Researcher: The target is a PqqD family protein from the PVC group, possibly just one domain of it: MRGRYFVTEKDPRYRRAASAVKRSVAGEVFLVPVTNGVADVMSLYVLNPTAEVIWDLLEEPRSLNEICEHIRQVTGEAGAHVREDCCNFLNQLEELGLVERA

The starting binder is a nanobody, numbered sequentially along its chain: QVQLVESGGGLVQAGGSLRLSCAASGYGFRILAMGWFRQAPGKEREGVAAMNWIDGSTLYADSVKGRFTISRDKGKNTVYLQMDSLKPEDTATYYCAANTASSRNIHRIHWGQGTQVTVSS

Predicted complex (target, then binder):
Amino acid sequence: MRGRYFVTEKDPRYRRAASAVKRSVAGEVFLVPVTNGVADVMSLYVLNPTAEVIWDLLEEPRSLNEICEHIRQVTGEAGAHVREDCCNFLNQLEELGLVERA
Amino acid sequence: QVQLVESGGGLVQAGGSLRLSCAASGYGFRILAMGWFRQAPGKEREGVAAMNWIDGSTLYADSVKGRFTISRDKGKNTVYLQMDSLKPEDTATYYCAANTASSRNIHRIHWGQGTQVTVSS
């Protein structure tokens, strides 16, 4: 007898979890969290090109595979390191409370 | 990879002044913010002053406003804390902190080893 469907963690979905303002200053892109109307000076986050693309894609919920595929298309990279890089930045964003599993 | 070195602490009488310095060294990082925290014996560490490295804006704890001034030398990756009108309650170990980023990290906090400030009455 089969139980419930297996729950897979291989293609998790993500969404933005906190209000943050994306700002561009001198060619650099930052996230500034907006929490209770106070910006904490020690809570700035720089978005490198990969992290910025991920953040922009998460304007709507996306799966890890969707994110990686878009990054491959934009960069021309086809290696397994794309998934590793995406996971790295998603984990950092999740740890900071900026992104969550959807 | 990032090292913060504080200096400028010491013993001073109430009403006196001290200037703390903190230099960030290393490679492969950028500074997003730097600031000062302090901890007195038996108390929790508290924020004193911080500076946004990108736009230069500052934030101070209410207990030090008007007496302490944070400033920087961008070329030296150095932040300063000018402490005037010192009070015995300012006695603490003062820690420098830096928020940095690199190609792999969008945010990382680093701490200095601390410098002692003692204000006698």

How does it sit on the target?

Modeller: The prediction finds no dependable placement for it. All structures and binding effects here are computed, not measured.

Researcher: What happens when the binder takes two swaps, glycine 35 to tryptophan in CDR1 and histidine 107 to isoleucine in CDR3?

Modeller: That mutant is expected to be a weaker binder. Both swaps add hydrophobic surface, but neither design settles on the target, so contacts cannot explain it.

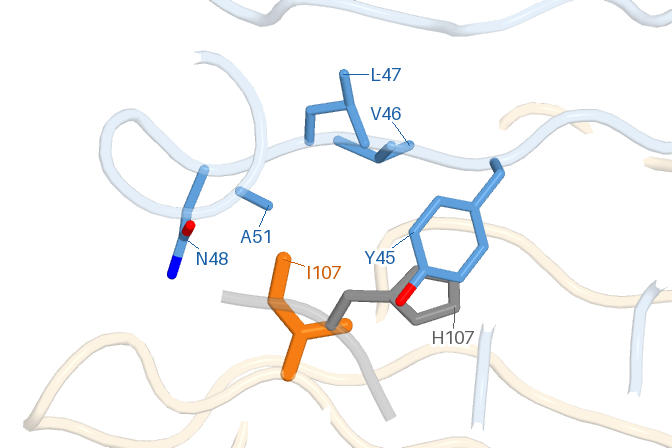
Histidine 107 to isoleucine near target Tyr45 and Val46, with the old binder laid onto the new pose, the old side chain gray, the new one orange and target residues blue. These views use one predicted model apiece and draw its polar contacts as dashes; the description keeps to bonds found in a majority of the models.

Researcher: And alanine 50 to glutamate in CDR2, with asparagine 99 to tyrosine in CDR3?

Modeller: Predicted affinity is lower. With a charge and an aromatic ring added, the placement remains uncertain.

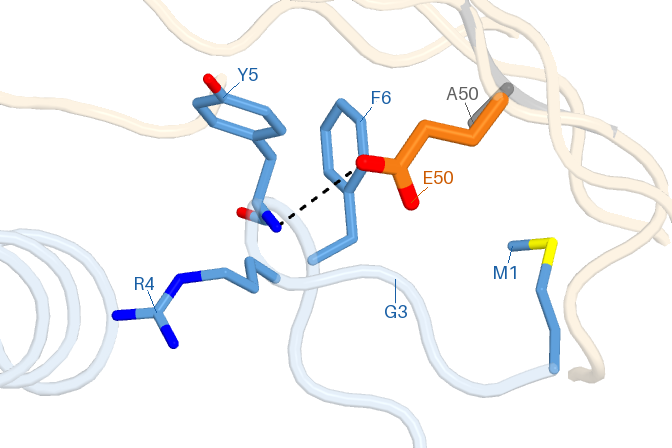
Alanine 50 to glutamate, old binder overlaid on the new pose, with target Arg4, Tyr5 and Phe6.

Researcher: Suppose alanine 50 to glutamate comes with histidine 107 to phenylalanine instead?

Modeller: This is predicted to weaken binding too. Phenylalanine lacks histidine's hydrogen-bonding nitrogens, though no reliable interface shows whether that matters.

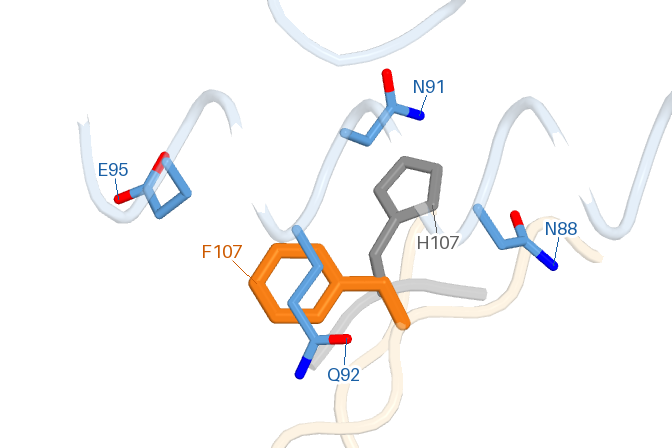
Histidine 107 to phenylalanine, old binder overlaid on the new pose, with target Asn91, Gln92 and Glu95.

Researcher: What about alanine 33 to arginine in CDR1 and leucine 59 to phenylalanine in CDR2?

Modeller: The mutant is predicted to bind more weakly. Both side chains grow without finding a definite site.

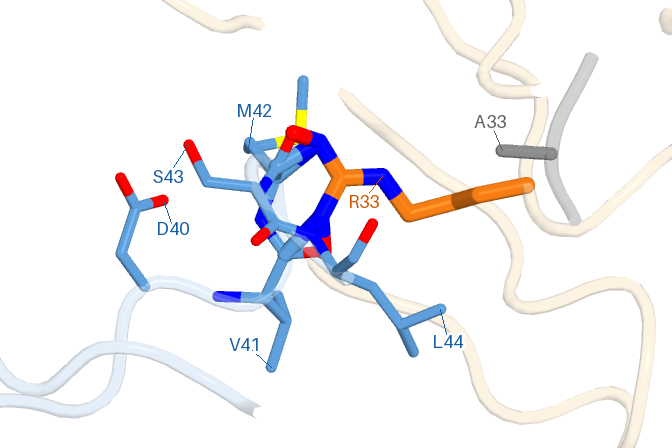
Alanine 33 to arginine, with target Asp40, Val41 and Met42.

Researcher: Alanine 33 to serine, together with alanine 98 to proline in CDR3?

Modeller: The pair is predicted to impair binding. Proline restricts the backbone and removes a hydrogen-bond donor, but the pose is too doubtful to establish a cause.

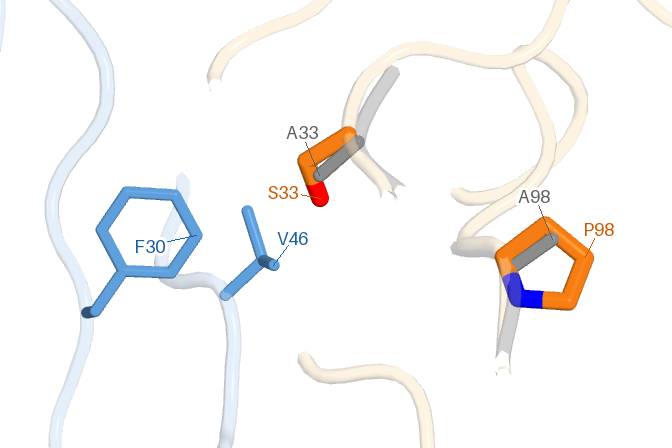
Alanine 33 to serine and alanine 98 to proline, old binder overlaid on the new pose, with target Phe30 and Val46.

Researcher: How about arginine 30 to alanine in CDR1 and asparagine 105 to serine in CDR3?

Modeller: Predicted affinity falls. Shortening both side chains and removing a positive charge leaves the nanobody unplaced.

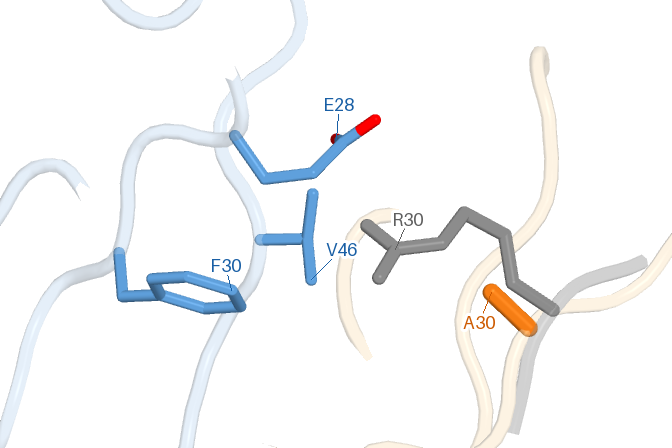
Arginine 30 to alanine, with target Glu28, Phe30 and Val46.

Researcher: And alanine 33 to leucine with asparagine 105 to leucine?

Modeller: A weaker binder is expected. Leucines suit nonpolar patches, but these have no trustworthy contacts.

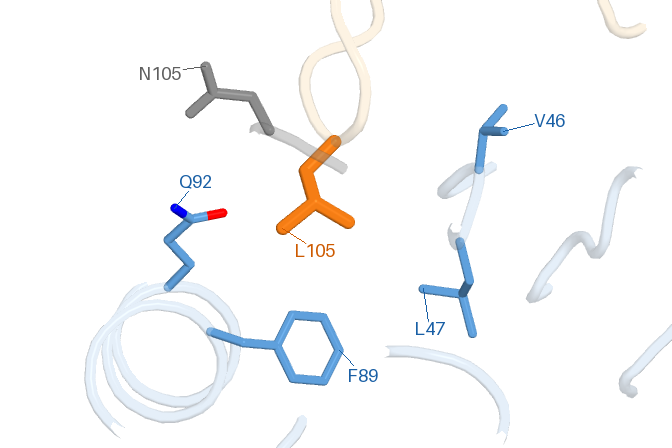
Asparagine 105 to leucine, with target Val46, Leu47 and Phe89.

Researcher: Within CDR3, what do asparagine 99 to isoleucine and arginine 104 to asparagine do?

Modeller: They are predicted to weaken binding. The loop becomes less polar, and its position against the target stays unresolved.

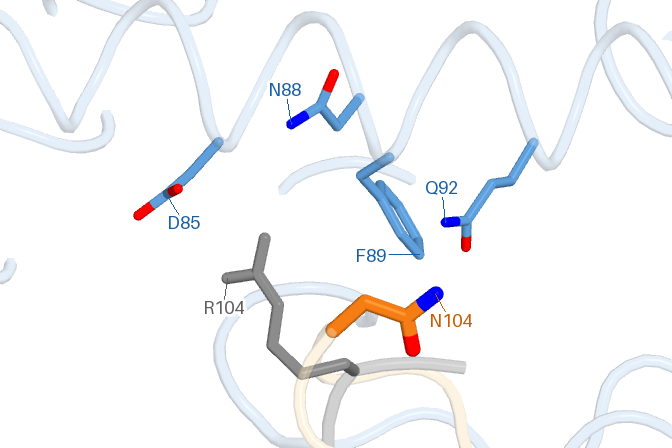
Arginine 104 to asparagine, with target Asp85, Asn88 and Gln92.

Researcher: Alanine 50 to phenylalanine, plus alanine 98 to leucine?

Modeller: Predicted affinity is essentially unchanged. The extra bulk brings no settled pose, so the starting design remains the current lead.

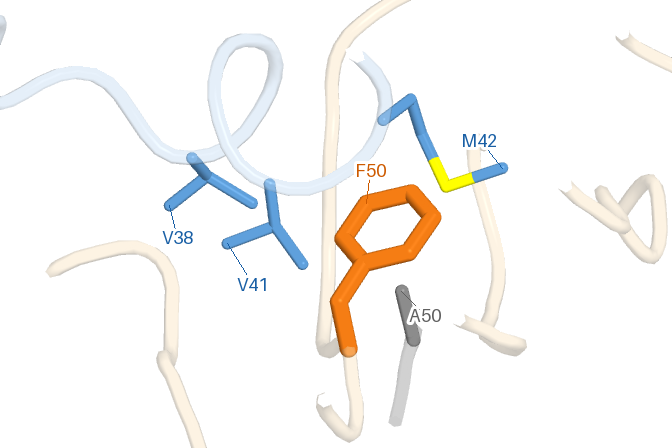
Alanine 50 to phenylalanine, with target Val38, Val41 and Met42.

Researcher: What of isoleucine 54 to serine in CDR2, with histidine 107 to phenylalanine?

Modeller: That mutant is predicted to bind more weakly. CDR2 loses hydrophobic surface and CDR3 gains some, again without a credible interface.

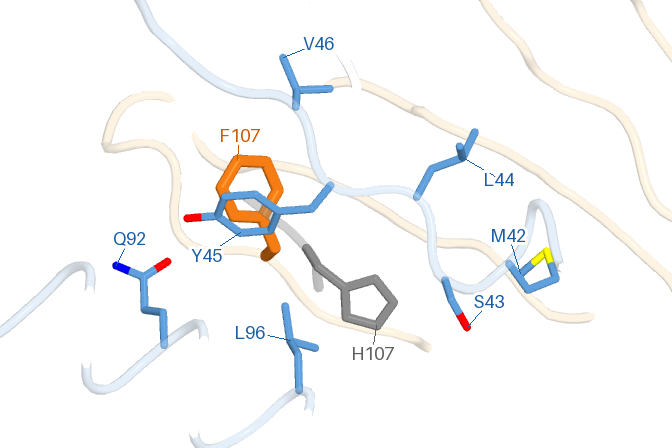
Histidine 107 to phenylalanine, with target Ser43, Tyr45 and Leu96.

Researcher: And leucine 32 to isoleucine in CDR1, with asparagine 99 to phenylalanine?

Modeller: Predicted affinity is lower. One swap shifts a branch and the other trades an amide for a ring, but the placement is too uncertain to say which matters.

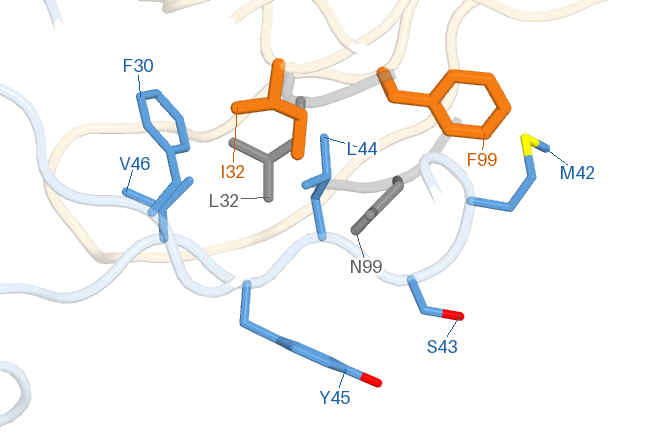
Leucine 32 to isoleucine and asparagine 99 to phenylalanine, with target Phe30, Leu44 and Val46.

Researcher: Glycine 35 to asparagine, with asparagine 99 to threonine?

Modeller: These are predicted to impair binding. Both new residues can form hydrogen bonds, yet neither has a dependable partner on the target.

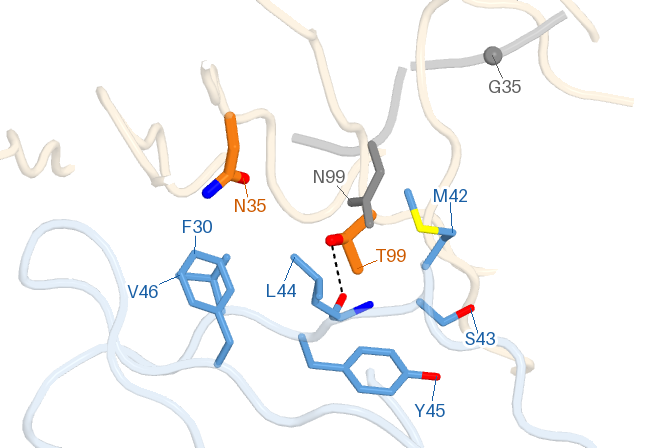
Glycine 35 to asparagine and asparagine 99 to threonine, with target Met42, Ser43 and Leu44.

Researcher: What about asparagine 105 to glutamate and isoleucine 106 to asparagine, both in CDR3?

Modeller: This mutant is expected to be a much stronger binder, and it becomes the current lead. The nanobody now takes a defined pose. Its Asn106 rests against target Tyr45 and Val46, pairs backbone to backbone with Val46, and makes a further hydrogen bond to that residue's main chain. An amide can satisfy the exposed edge of a strand as isoleucine's side chain cannot. Binder Glu105 has no persistent contact, so Asn106 seems the likelier cause, though the swaps are not separated.

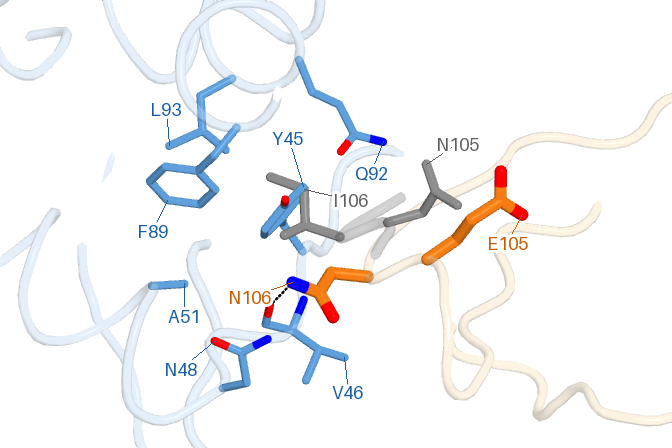
Asparagine 105 to glutamate and isoleucine 106 to asparagine, with target Tyr45, Val46 and Asn48.

Researcher: On that lead, what do arginine 30 to histidine and alanine 50 to threonine do?

Modeller: They are predicted to strengthen binding, and both carry forward. At binder position 30, a salt bridge to target Glu28 becomes a hydrogen bond. Where binder Ala50 lay against target Val41, Thr50 also meets Val38 and hydrogen-bonds to its backbone. Threonine's methyl and hydroxyl plausibly suit this mix of valine side chains and exposed loop backbone. Elsewhere, binder Asn99 gains a hydrogen bond to the backbone of Val41, while binder Leu59 loses contact with that valine. Neither swap can take sole credit.

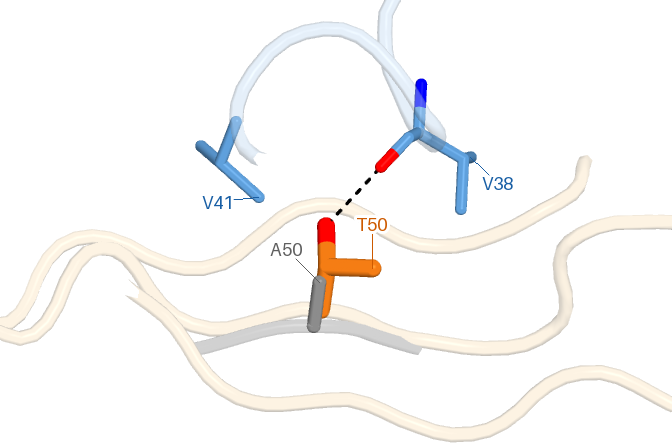
Alanine 50 to threonine, with target Val38 and Val41.

Researcher: And threonine 58 to isoleucine in CDR2, with glutamate 105 to aspartate?

Modeller: Predicted affinity is higher, making this mutant the current lead. Neither position touches the target consistently before or after, so the contacts leave the gain unexplained.

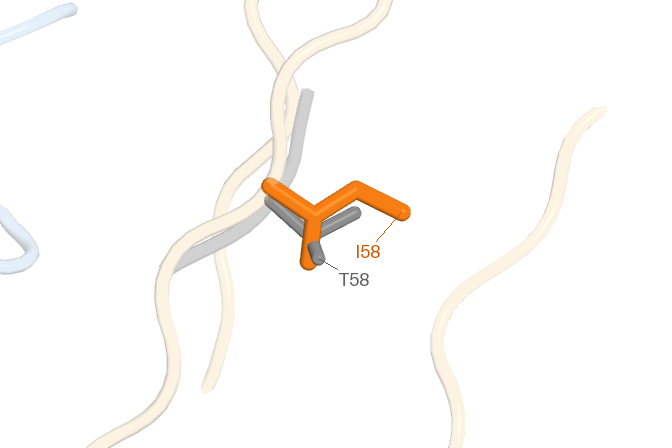
Threonine 58 to isoleucine, with no target residue close enough to be drawn.

Researcher: How does threonine 50 to isoleucine fare with alanine 98 to leucine?

Modeller: It is predicted to bind far more weakly, and the defined pose disappears. Isoleucine has no hydroxyl to keep the bond to target Val38. Binder Ala98 only grazed target Met42, and leucine might crowd that spot. Either swap could be responsible.

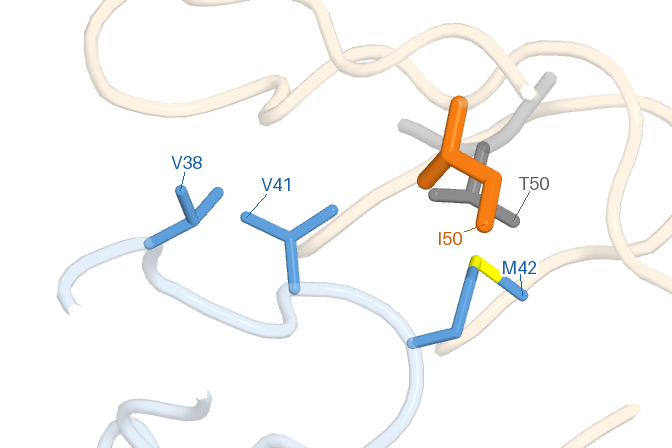
Threonine 50 to isoleucine, with target Val38, Val41 and Met42.

Researcher: What about threonine 50 to alanine, with serine 57 to tyrosine in CDR2?

Modeller: A much weaker binder is expected. Binder Ala50 lies against target Val41 and Met42 but loses Val38, hydrogen bond included. Tyr57 reaches Val41, where serine had no lasting contact. The binder's other contacts shift: Ala33 moves from Val41 to Met42, Leu59 picks up Gly37 and Val41, Asn99 loses its bond to Val41, and His107 leaves target Ser43. The new packing apparently cannot make up for what is lost.

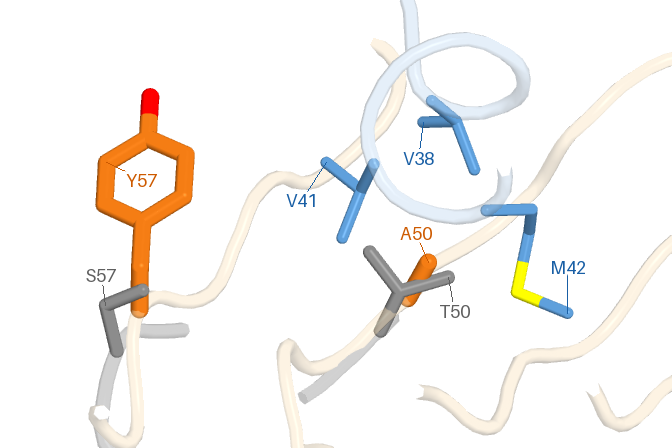
Threonine 50 to alanine and serine 57 to tyrosine, with target Val38, Val41 and Met42.

Researcher: And histidine 30 to arginine, with threonine 50 to alanine?

Modeller: That is predicted to impair binding severely. Binder Arg30 regains the salt bridge to target Glu28, while Ala50 keeps only Val41. Every mutant that removes Thr50 has a much lower predicted affinity, which suggests its grip on Val38 matters, although each carries a second swap.

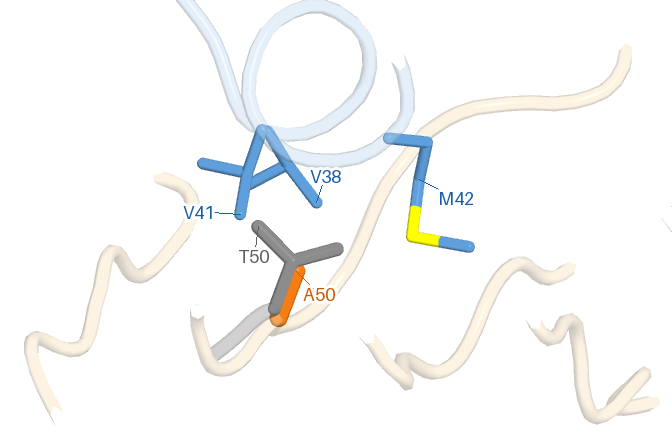
Threonine 50 to alanine, with target Val38, Val41 and Met42.

Researcher: Which design is best overall?

Modeller: The one carrying His30, Thr50, Ile58, Asp105 and Asn106: QVQLVESGGGLVQAGGSLRLSCAASGYGFHILAMGWFRQAPGKEREGVATMNWIDGSILYADSVKGRFTISRDKGKNTVYLQMDSLKPEDTATYYCAANTASSRDNHRIHWGQGTQVTVSS

It is predicted to bind far more tightly than the starting nanobody, with moderate confidence in the interface.

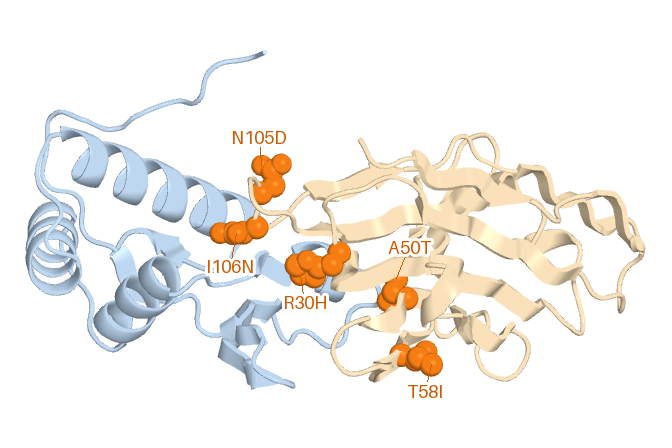
The whole final complex, target pale blue and binder pale orange, with side chains that differ from the start as orange spheres.

Researcher: So what does this target want from a binder?

Modeller: The predictions favor hydrogen bonds to its exposed backbone, surrounded by nonpolar packing. On the binder, Asn106 bonds to the main chain of target Val46, His107 to that of Leu44, Asn99 to those of Val41, Met42 and Leu44, and Thr50 to that of Val38. These positions appear to suit compact polar side chains, as does position 30, where histidine meets target Glu28.

Around them, binder Leu32 covers target Leu44 and Val46, Ile54 meets Val25, Glu28 and Phe30, and Leu59 lies against Asn36 and Val38. Binder Ala33 touches Val41, while Ala97, Ile109 and framework Phe37 gather around Met42.

The predictions argue most clearly against giving up threonine at position 50. They also discourage hydrophobic replacements at 99 and 107, though that evidence comes from paired swaps in designs with no settled pose.